Designing a helical minibinder against a bacterial TRASH domain-containing protein

How does a small protein hold on to a helix that is both greasy and charged? At this site on a bacterial TRASH domain-containing protein, tryptophans, a leucine and a tyrosine lie among several arginines. Nonpolar surfaces favor being covered, while charged groups are costly to bury without a partner, and a binder has to accommodate both.

The target sequence was: MNTIRIEQKTCPVCGMDASASGLTAEHLGVVHHFCSETCRENFLKRPRLYRGSIAGAISARAVIKRRRFALAEALDEEQRRSVAEVLKGLMGVHKVEVGATEVFIEYNLMEIQAIQIEGALAKAGATLAGGWTERLRRRWVRYTEENELDNLAAGEGACCNKPPAKG

The starting design was an 82-residue minibinder: DEEMLEFYEEVKEDIKERFGNDEEALEFLRDIMEEMANIEDKEGFRSFFQRMRDKLQKYYGENNEFYGMIYELFEMVLEEMQ

In silico complex, binder last:
């Protein structure tokens, strides 16, 4: 038996008890438990963002986003209720308004990102609008959210000298 | 078109959230939108975004996060127009 193995049963992303989930990952000698696959993915991509995370610290670090997701096809009333129920079940989602052709969501960027919400919409049967403007919008949103999270994980603020070629 | 106006408002809100009420940044975005309103074909748009991307490239190396983000936006636009 390894007597030095350290386990964290509280999800570092959302701050809830994750001891029963079975979702784990080892990072720097610590076995972390997660309440959802989304939390696990977010932690593994930017573990420094959640260093020293505790339930109280998570609420003090909330980064609230309010976004609209356009749909390719109108949803009937039953579909709207089903989609709303799925989205409200996602960790980090605070408010959900599902219209016939659009979804309005308020969420905490520290727990969930727009790209993950897009995936949940697709799994729930809500196809996102496919026009070039909407594709551009989704790329911009993903870029700005990743950029913001990268800056937060760096810990020194936003002042970075980045070359234009990024390649 | 109305989808593009909605996108502009979202970019503006992202800029305000990231950089505060930076009047220079917001005026730059407004000027871009005004120039785009006078462009009526795909080739005109492509030429505009190429010129603006090239102009912005030098500011990227001067540690200006706003112009860097606008540079990336123009790269995305040009890729979608392909």
């Amino acid at each position: 038996m390894n007597t030095i193995r350290i386990e964290q049963k509280t999800c570092p992303v959302c701050g809830m008890d994750a001891s029963a989930s079975g979702l784990t990952a080892e990072h720097l000698g610590v076995v972390h438990h997660f309440c959802s696959e989304t939390c696990r993915e977010n932690f593994l991509k930017r573990p420094r963002l959640y260093r020293g995370s505790i339930a109280g610290a998570i609420s003090a670090r909330a980064v609230i986003k309010r976004r609209r997701f356009a749909l390719a096809e109108a949803l009937d009333e039953e579909q709207r209720r089903s989609v709303a129920e799925v989205l409200k079940g996602l960790m980090g989602v605070h408010k959900v308004e599902v219209g016939a052709t659009e979804v309005f969501i308020e969420y905490n960027l520290m727990e969930i990102q727009a790209i993950q919400i897009e995936g949940a919409l697709a799994k729930a049967g809500a196809t996102l609008a496919g026009g070039w403007t909407e594709r551009l919008r989704r790329r911009w949103v993903r870029y700005t959210e990743e950029n913001e999270l990268d800056n937060l994980a760096a810990g020194e603020g936003a002042c970075c000298n980045k070359p234009p070629a990024k390649g | 078109d109305e989808e593009m106006l909605e996108f502009y408002e979202e970019v503006k809100e992202d800029i305000k959230e990231r950089f505060g009420n930076d009047e220079e940044a917001l005026e730059f975005l407004r000027d871009i939108m005004e120039e785009m309103a006078n462009i009526e074909d795909k080739e005109g748009f492509r030429s505009f975004f190429q010129r603006m991307r090239d102009k912005l490239q030098k500011y990227y190396g001067e540690n200006n996060e706003f112009y860097g983000m606008i540079y990336e936006l123009f790269e995305m636009v040009l890729e979608e127009m392909q």

All structures and effects here were computed by structure prediction, and none was confirmed by experiment.

The binder laid its first and fourth helices along the target helix running from Trp132 to Asn151. A script chose the mutations, and each design was compared with its parent, the best design up to that point. Mutated residues always belong to the binder.

The first design carried Val11Ala+Tyr60Pro. Val11 rested on the target's Trp140, while Tyr60, in the third helix, had no lasting contact with the target. Predicted binding was essentially unchanged, and the parent was kept. Alanine still reached Trp140, and in a shifted pose the binder's Ile15 joined it there, perhaps making up for the smaller side chain.

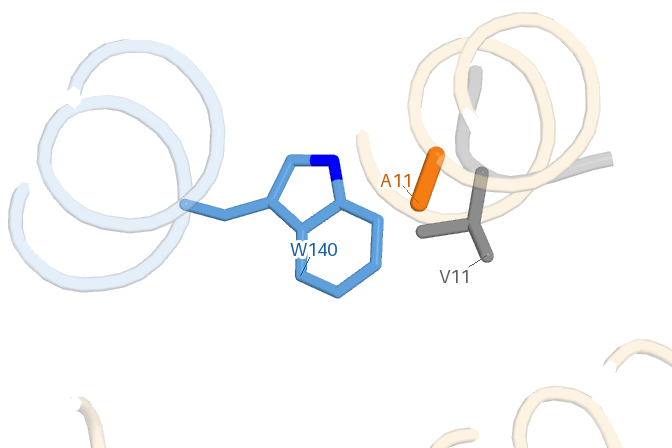
Val11Ala beside the target's Trp140, with the old side chain in gray, the new one in orange and target residues in blue. Each close-up shows one of several predicted models, with close polar atoms joined by dashes; the text follows the consensus of the predictions, so the two can differ.

Next came Arg18Gln+Gly61Pro. Arg18 formed a hydrogen bond with the target's Asn147, and Gly61 sat in a loop clear of the target. This was a poorer predicted binder. Glutamine only grazed the target's Asn147 and Asn151, while proline met its Pro164. The lost hydrogen bond or a stiffened loop could have been responsible.

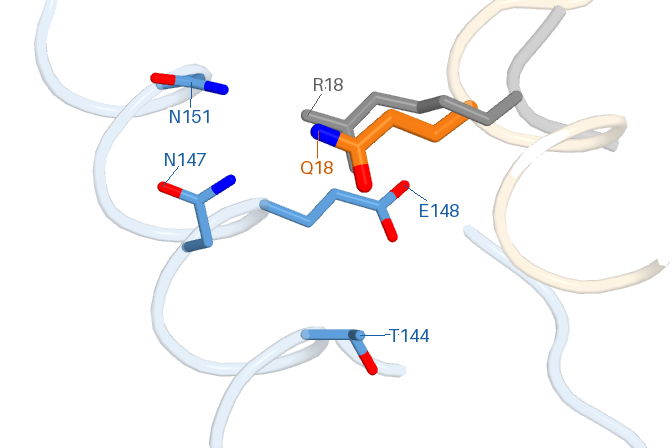
Arg18Gln with the target's Thr144, Asn147, Glu148 and Asn151.

Arg18His+Tyr60Phe replaced the same hydrogen-bonding arginine, along with the tyrosine outside the interface. Predicted binding was greatly reduced. The complex could not be modelled with confidence, so there were no reliable contacts to explain the loss, and the starting design remained the parent.

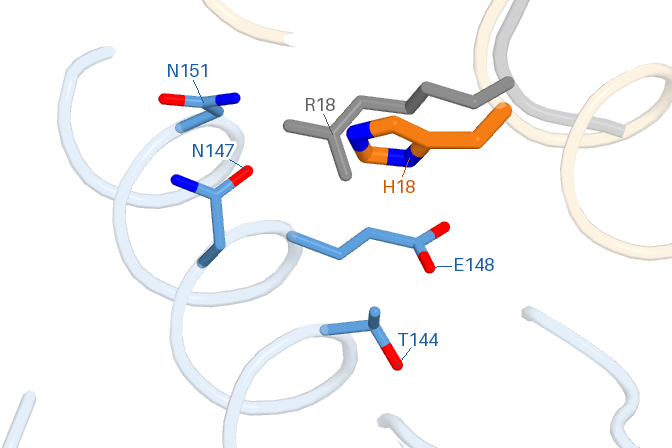
Arg18His laid onto the parent's pose, near the target's Thr144, Asn147, Glu148 and Asn151.

In Phe49Ala+Glu72Arg, the phenylalanine lay away from the target in the third helix, and the glutamate leaned on the target's Tyr143. Predicted binding improved, and this design became the parent. Arginine kept the Tyr143 contact despite approaching the like charge of the target's Arg139. Elsewhere, the binder's Ile15 reached Trp140 and its Met81 reached Trp132. Arginine's long, flat-ended side chain may suit an aromatic ring, although Ala49 could equally have helped the helices settle.

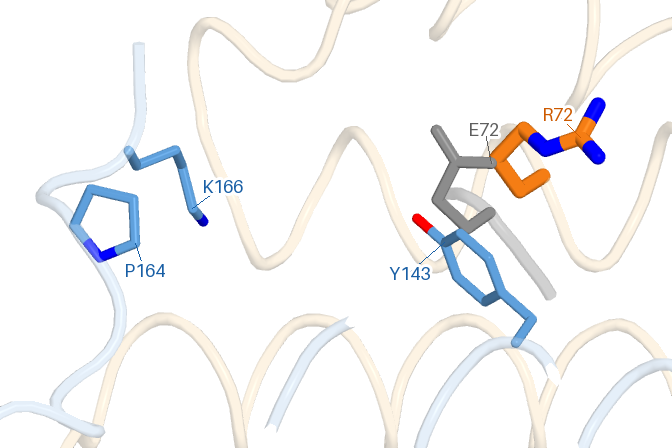
Glu72Arg with the target's Tyr143, Pro164 and Lys166.

Asn64Gly+Glu65Asp altered a loop residue with no target partner and a glutamate that, in this parent, merely brushed the target's Asn147 and Asn151. Predicted binding stayed about level, and neither mutation was retained. Aspartate made only a faint contact with the target's Asn161, so one marginal interaction had apparently replaced another.

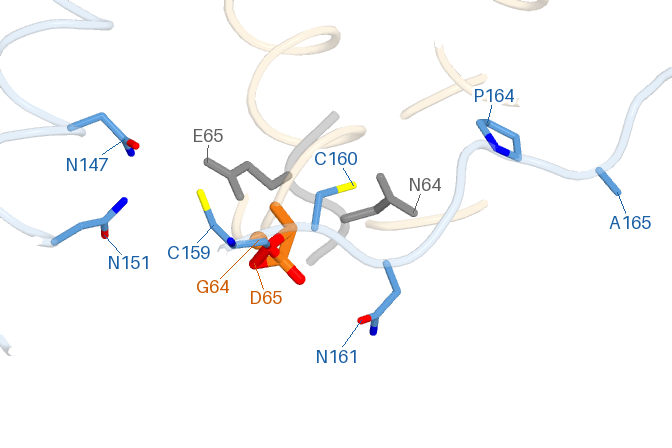
Asn64Gly+Glu65Asp near the target's Asn147, Asn151 and Asn161.

Phe7Tyr+Asn64Pro paired that loop position with a phenylalanine nestled among the target's Leu136, Arg137 and Trp140. The result was a much poorer predicted binder. Tyrosine touched the same three residues, but the pose moved. Its hydroxyl may have been awkward to bury, or proline may have strained a loop that had accepted glycine.

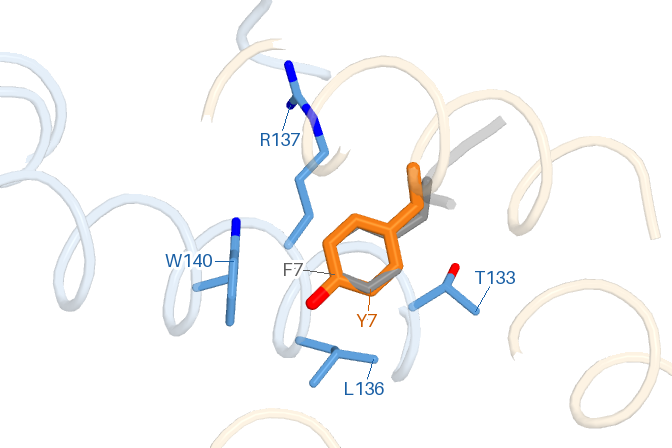
Phe7Tyr among the target's Thr133, Leu136, Arg137 and Trp140.

Glu24Asp+Glu80Asp shortened two acidic side chains. Glu24 was outside the interface, whereas Glu80 formed salt bridges with the target's Arg135 and Arg139 and lay against Leu136. Predicted binding fell sharply. Aspartate held only Arg139, the binder shifted, and its Met4 left the target's Trp132. With one methylene fewer, aspartate probably could not span both arginines, though Asp24 may also have contributed.

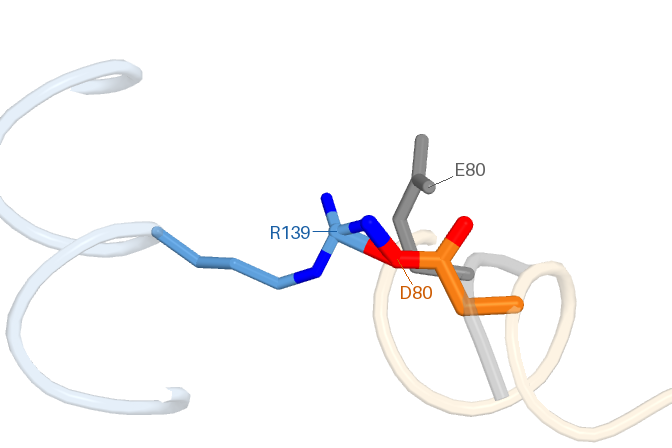
Glu80Asp by the target's Arg139, with the parent laid onto the new pose.

Met4Asp+Val77Ile changed two nonpolar contacts, Met4 on the target's Trp132 and Val77 on its Leu136. This was a far poorer predicted binder, and no trustworthy pose emerged. A charge placed against the tryptophan is a plausible cause, as is crowding by the larger isoleucine.

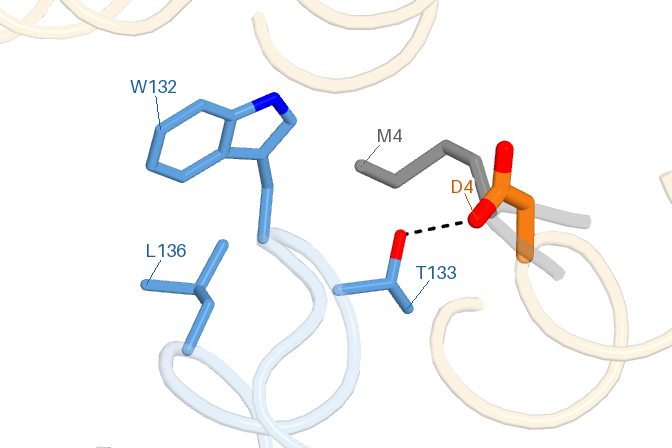
Met4Asp with the target's Trp132, Thr133 and Leu136.

With Glu3Gly+Glu62Lys, the mutations fell on a glutamate lying against the target's Thr133 and on a loop glutamate with no partner. Predicted binding was about the same, so the parent stood. Glycine scarcely reached Thr133, suggesting that this contact at the binder's tip contributed little.

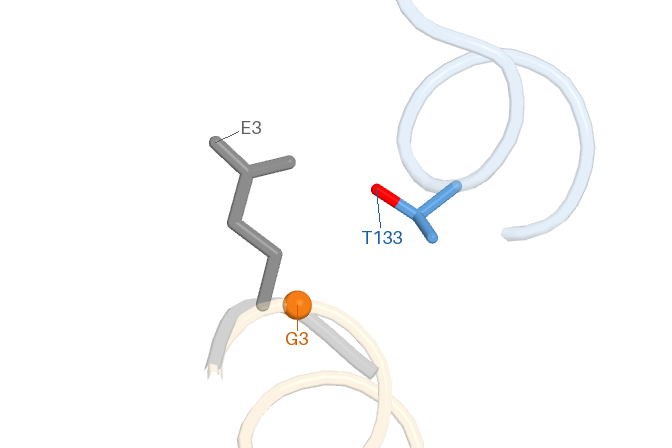
Glu3Gly beside the target's Thr133.

Then came Phe45Met+Met76Leu. Phe45, in the third helix, made no regular contact with the target, and Met76 lay on the target's Arg139 and Tyr143. This was a better predicted binder and took over as parent. Leucine touched Arg139 and Trp140, and its compact, branched shape may have fitted there better than flexible methionine, although Met45 could have acted through the fold. The binder's Arg18 lost its hydrogen bond to Asn147, so that bond appeared dispensable.

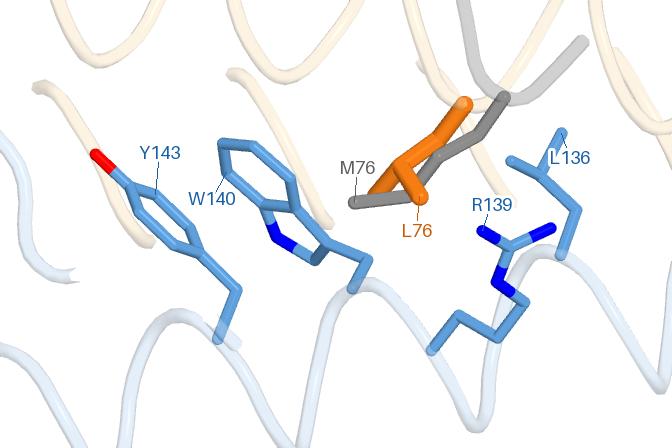
Met76Leu with the target's Leu136, Arg139, Trp140 and Tyr143.

Arg18Asn+Glu80Asp followed. Arg18 now only skimmed the target's Asn147, Glu148 and Asn151, while Glu80 bridged Arg135 and Arg139 and touched Trp132 and Leu136. Predicted binding was greatly reduced. Asn18 barely reached Asn151, Asp80 again kept only Arg139, and the pose moved. The repeated pattern pointed toward a need for glutamate's length at position 80.

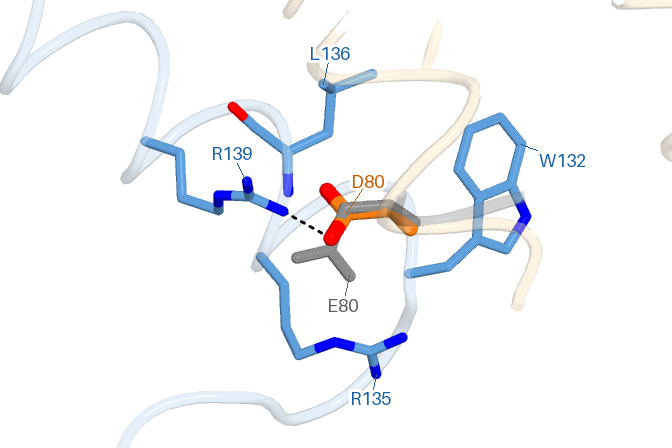
Glu80Asp with the target's Trp132, Arg135, Leu136 and Arg139.

In Glu65Asp+Leu76Val, the glutamate had been hydrogen-bonded in this parent to the target's Asn147 and Asn151, and the leucine had rested on Arg139 and Trp140. Predicted binding was reduced. Aspartate gave up both hydrogen bonds, and valine touched Leu136 and Arg139 but not Trp140. Since Asp65 had been tolerated earlier, valine's short reach was a reasonable suspect, although this time Glu65 had more to lose.

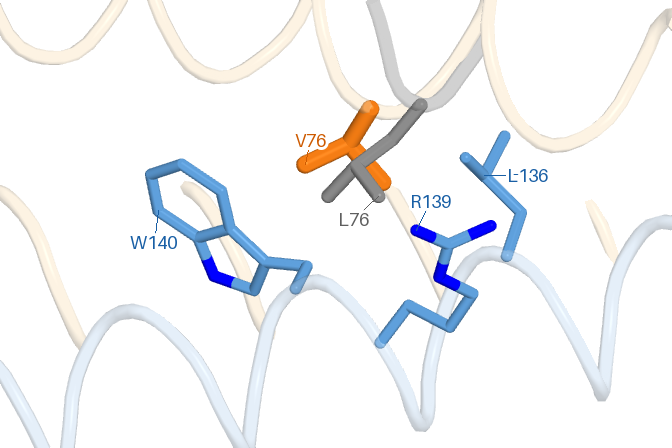
Leu76Val with the target's Leu136, Arg139 and Trp140.

Ile15Trp+Val77Leu enlarged two nonpolar residues, Ile15 on the target's Trp140 and Val77 on its Leu136. The design was a much poorer predicted binder. Both contacts persisted, and Leu77 also reached Trp132, but the binder's Asp14 lost its hydrogen bond to Trp140 and its Met4 left Leu136. The added bulk may have disturbed an already close fit.

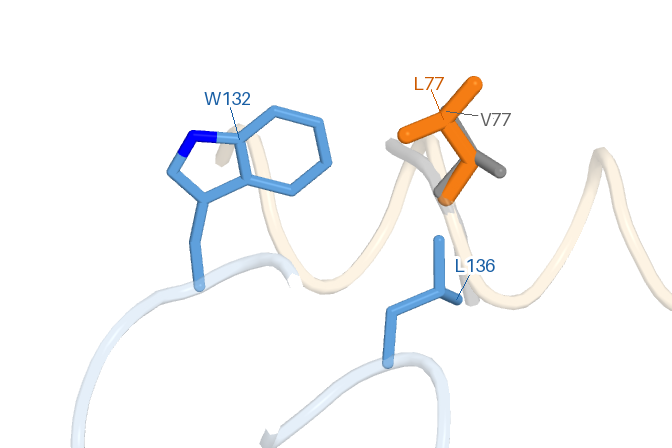
Val77Leu with the target's Trp132 and Leu136.

Glu3Met+Phe66Leu involved the glutamate on the target's Thr133 and a fourth-helix phenylalanine outside the interface. Predicted binding declined. Methionine still touched Thr133, but the pose shifted, trading contacts with the target's Leu136 and Trp132 for salt bridges to its Lys65 and Arg67. Because position 3 had tolerated even glycine, Leu66 may have altered the binder's internal packing, though the contacts did not settle this.

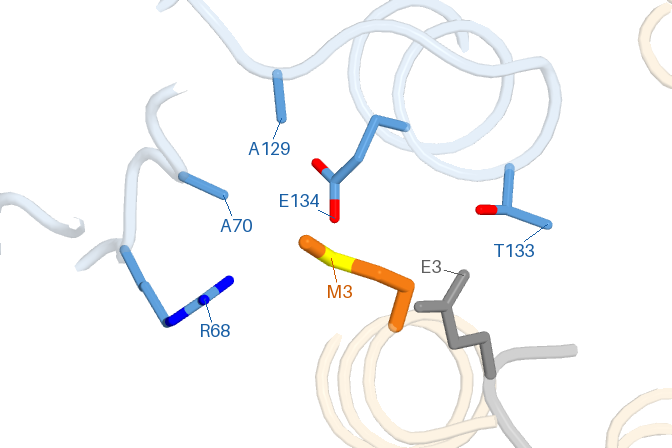
Glu3Met with the target's Arg68, Thr133 and Glu134.

Leu73Thr+Glu80Asp changed a leucine on the target's Trp140 together with the glutamate spanning Arg135 and Arg139. Predicted binding dropped steeply. Threonine hardly touched Leu136 or Trp140, aspartate retained only its Arg139 salt bridge, and in the displaced pose the binder's Leu76 also left Trp140. A smaller, more polar residue at 73 probably compounded the short reach at 80.

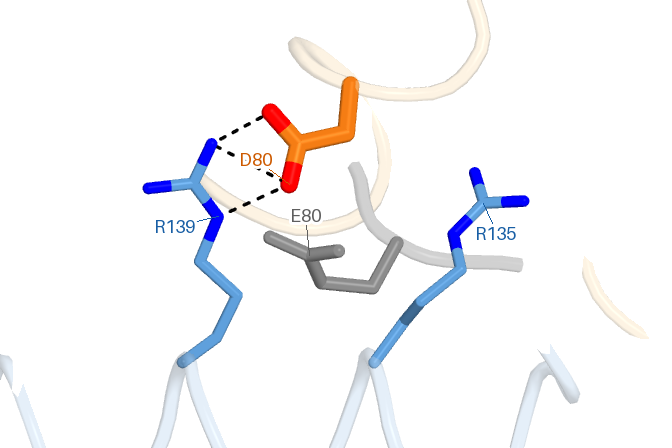
Glu80Asp by the target's Arg135 and Arg139, with the parent laid onto the new pose.

Arg72Glu+Leu76Met restored two starting residues while keeping Met45 and Ala49. Arg72 had lain on the target's Tyr143, and Leu76 on Arg139 and Trp140. This was a poorer predicted binder. Glutamate still touched Tyr143, and methionine touched all three residues, but the binder's Ile15 left Trp140 and its Met4 left Thr133 and Leu136. Arg72 and Leu76 therefore seemed useful as a pair, though their separate shares remained unknown.

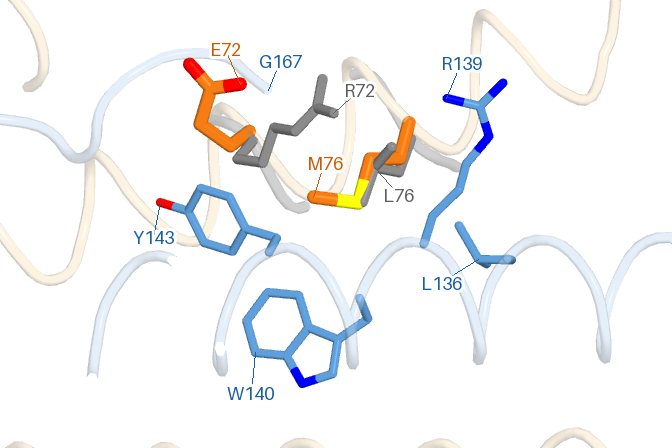
Arg72Glu+Leu76Met with the target's Leu136, Arg139, Trp140 and Tyr143.

In Glu10Leu+Gln82Pro, the glutamate had formed a salt bridge with the target's Arg137, and the terminal glutamine had no settled partner. Predicted binding was improved, making this the new parent. Leucine lay against Arg137 and Trp140, and proline against Trp132. Arginine has a nonpolar stem, and covering it along with the tryptophans may have outweighed an exposed salt bridge. Either mutation, or both, could have supplied the gain.

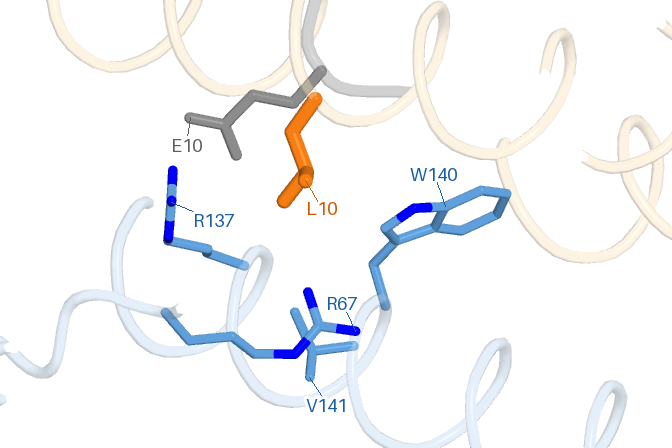
Glu10Leu with the target's Arg67, Arg137, Trp140 and Val141.

Arg18Ile+Leu73Met replaced an arginine that only brushed the target's Asn151 and Ala158, and the leucine on Trp140. Predicted binding was little changed, and the parent was kept. Isoleucine made no lasting target contact, while methionine stayed on Trp140. Position 18 seemed to matter little in this parent, and a second sizeable nonpolar residue could apparently serve at 73.

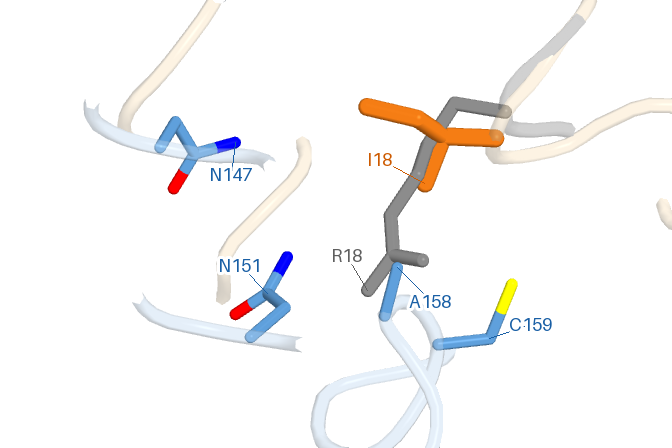
Arg18Ile near the target's Asn147, Asn151, Ala158 and Cys159.

The best design overall thus carried Glu10Leu+Phe45Met+Phe49Ala+Glu72Arg+Met76Leu+Gln82Pro. It was a far better predicted binder than the starting design, with a confidently modelled interface.

Its sequence was: DEEMLEFYELVKEDIKERFGNDEEALEFLRDIMEEMANIEDKEGMRSFAQRMRDKLQKYYGENNEFYGMIYRLFELVLEEMP

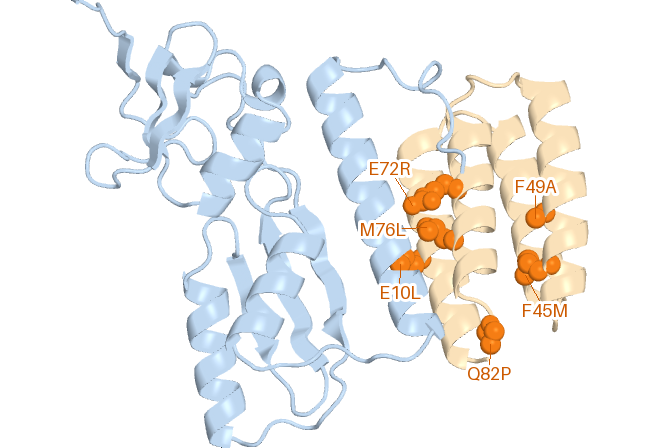
The final complex, with the target in pale blue, the binder in pale orange and the side chains that differ from the start as orange spheres.

So what does this target want? The predictions favored nonpolar cover for its aromatic helix face. The target's Trp140 was the hub, surrounded by the binder's Phe7, Leu10, Val11, Ile15, Met69, Leu73 and Leu76, with a hydrogen bond from Asp14. Further along, the binder's Met4, Met81 and Pro82 covered Trp132, its Val77 met Leu136, and its Arg72 lay on Tyr143. Around this core, the predictions favored glutamate at binder position 80, long enough to reach both Arg135 and Arg139. The binder's Glu79 also paired with Arg139, its Glu17 with Lys65, and its Glu65 with Asn147 and Asn151.

Because mutations came in pairs, the cautions are inferences. The most consistent was against aspartate at binder position 80, which accompanied a large predicted loss in all three designs that carried it. The predictions also disfavored designs with a charge at 4, a hydroxyl at 7 or 73, valine at 76, or extra bulk at 15 or 77. Positions 3 and 11 accepted smaller residues, and extra salt bridges to the target's Lys65 and Arg67 did not rescue designs that had lost core contacts. Overall, the predictions favored closely fitting nonpolar side chains on the two tryptophans and the leucine, bordered by an acid long enough to span the neighboring arginines.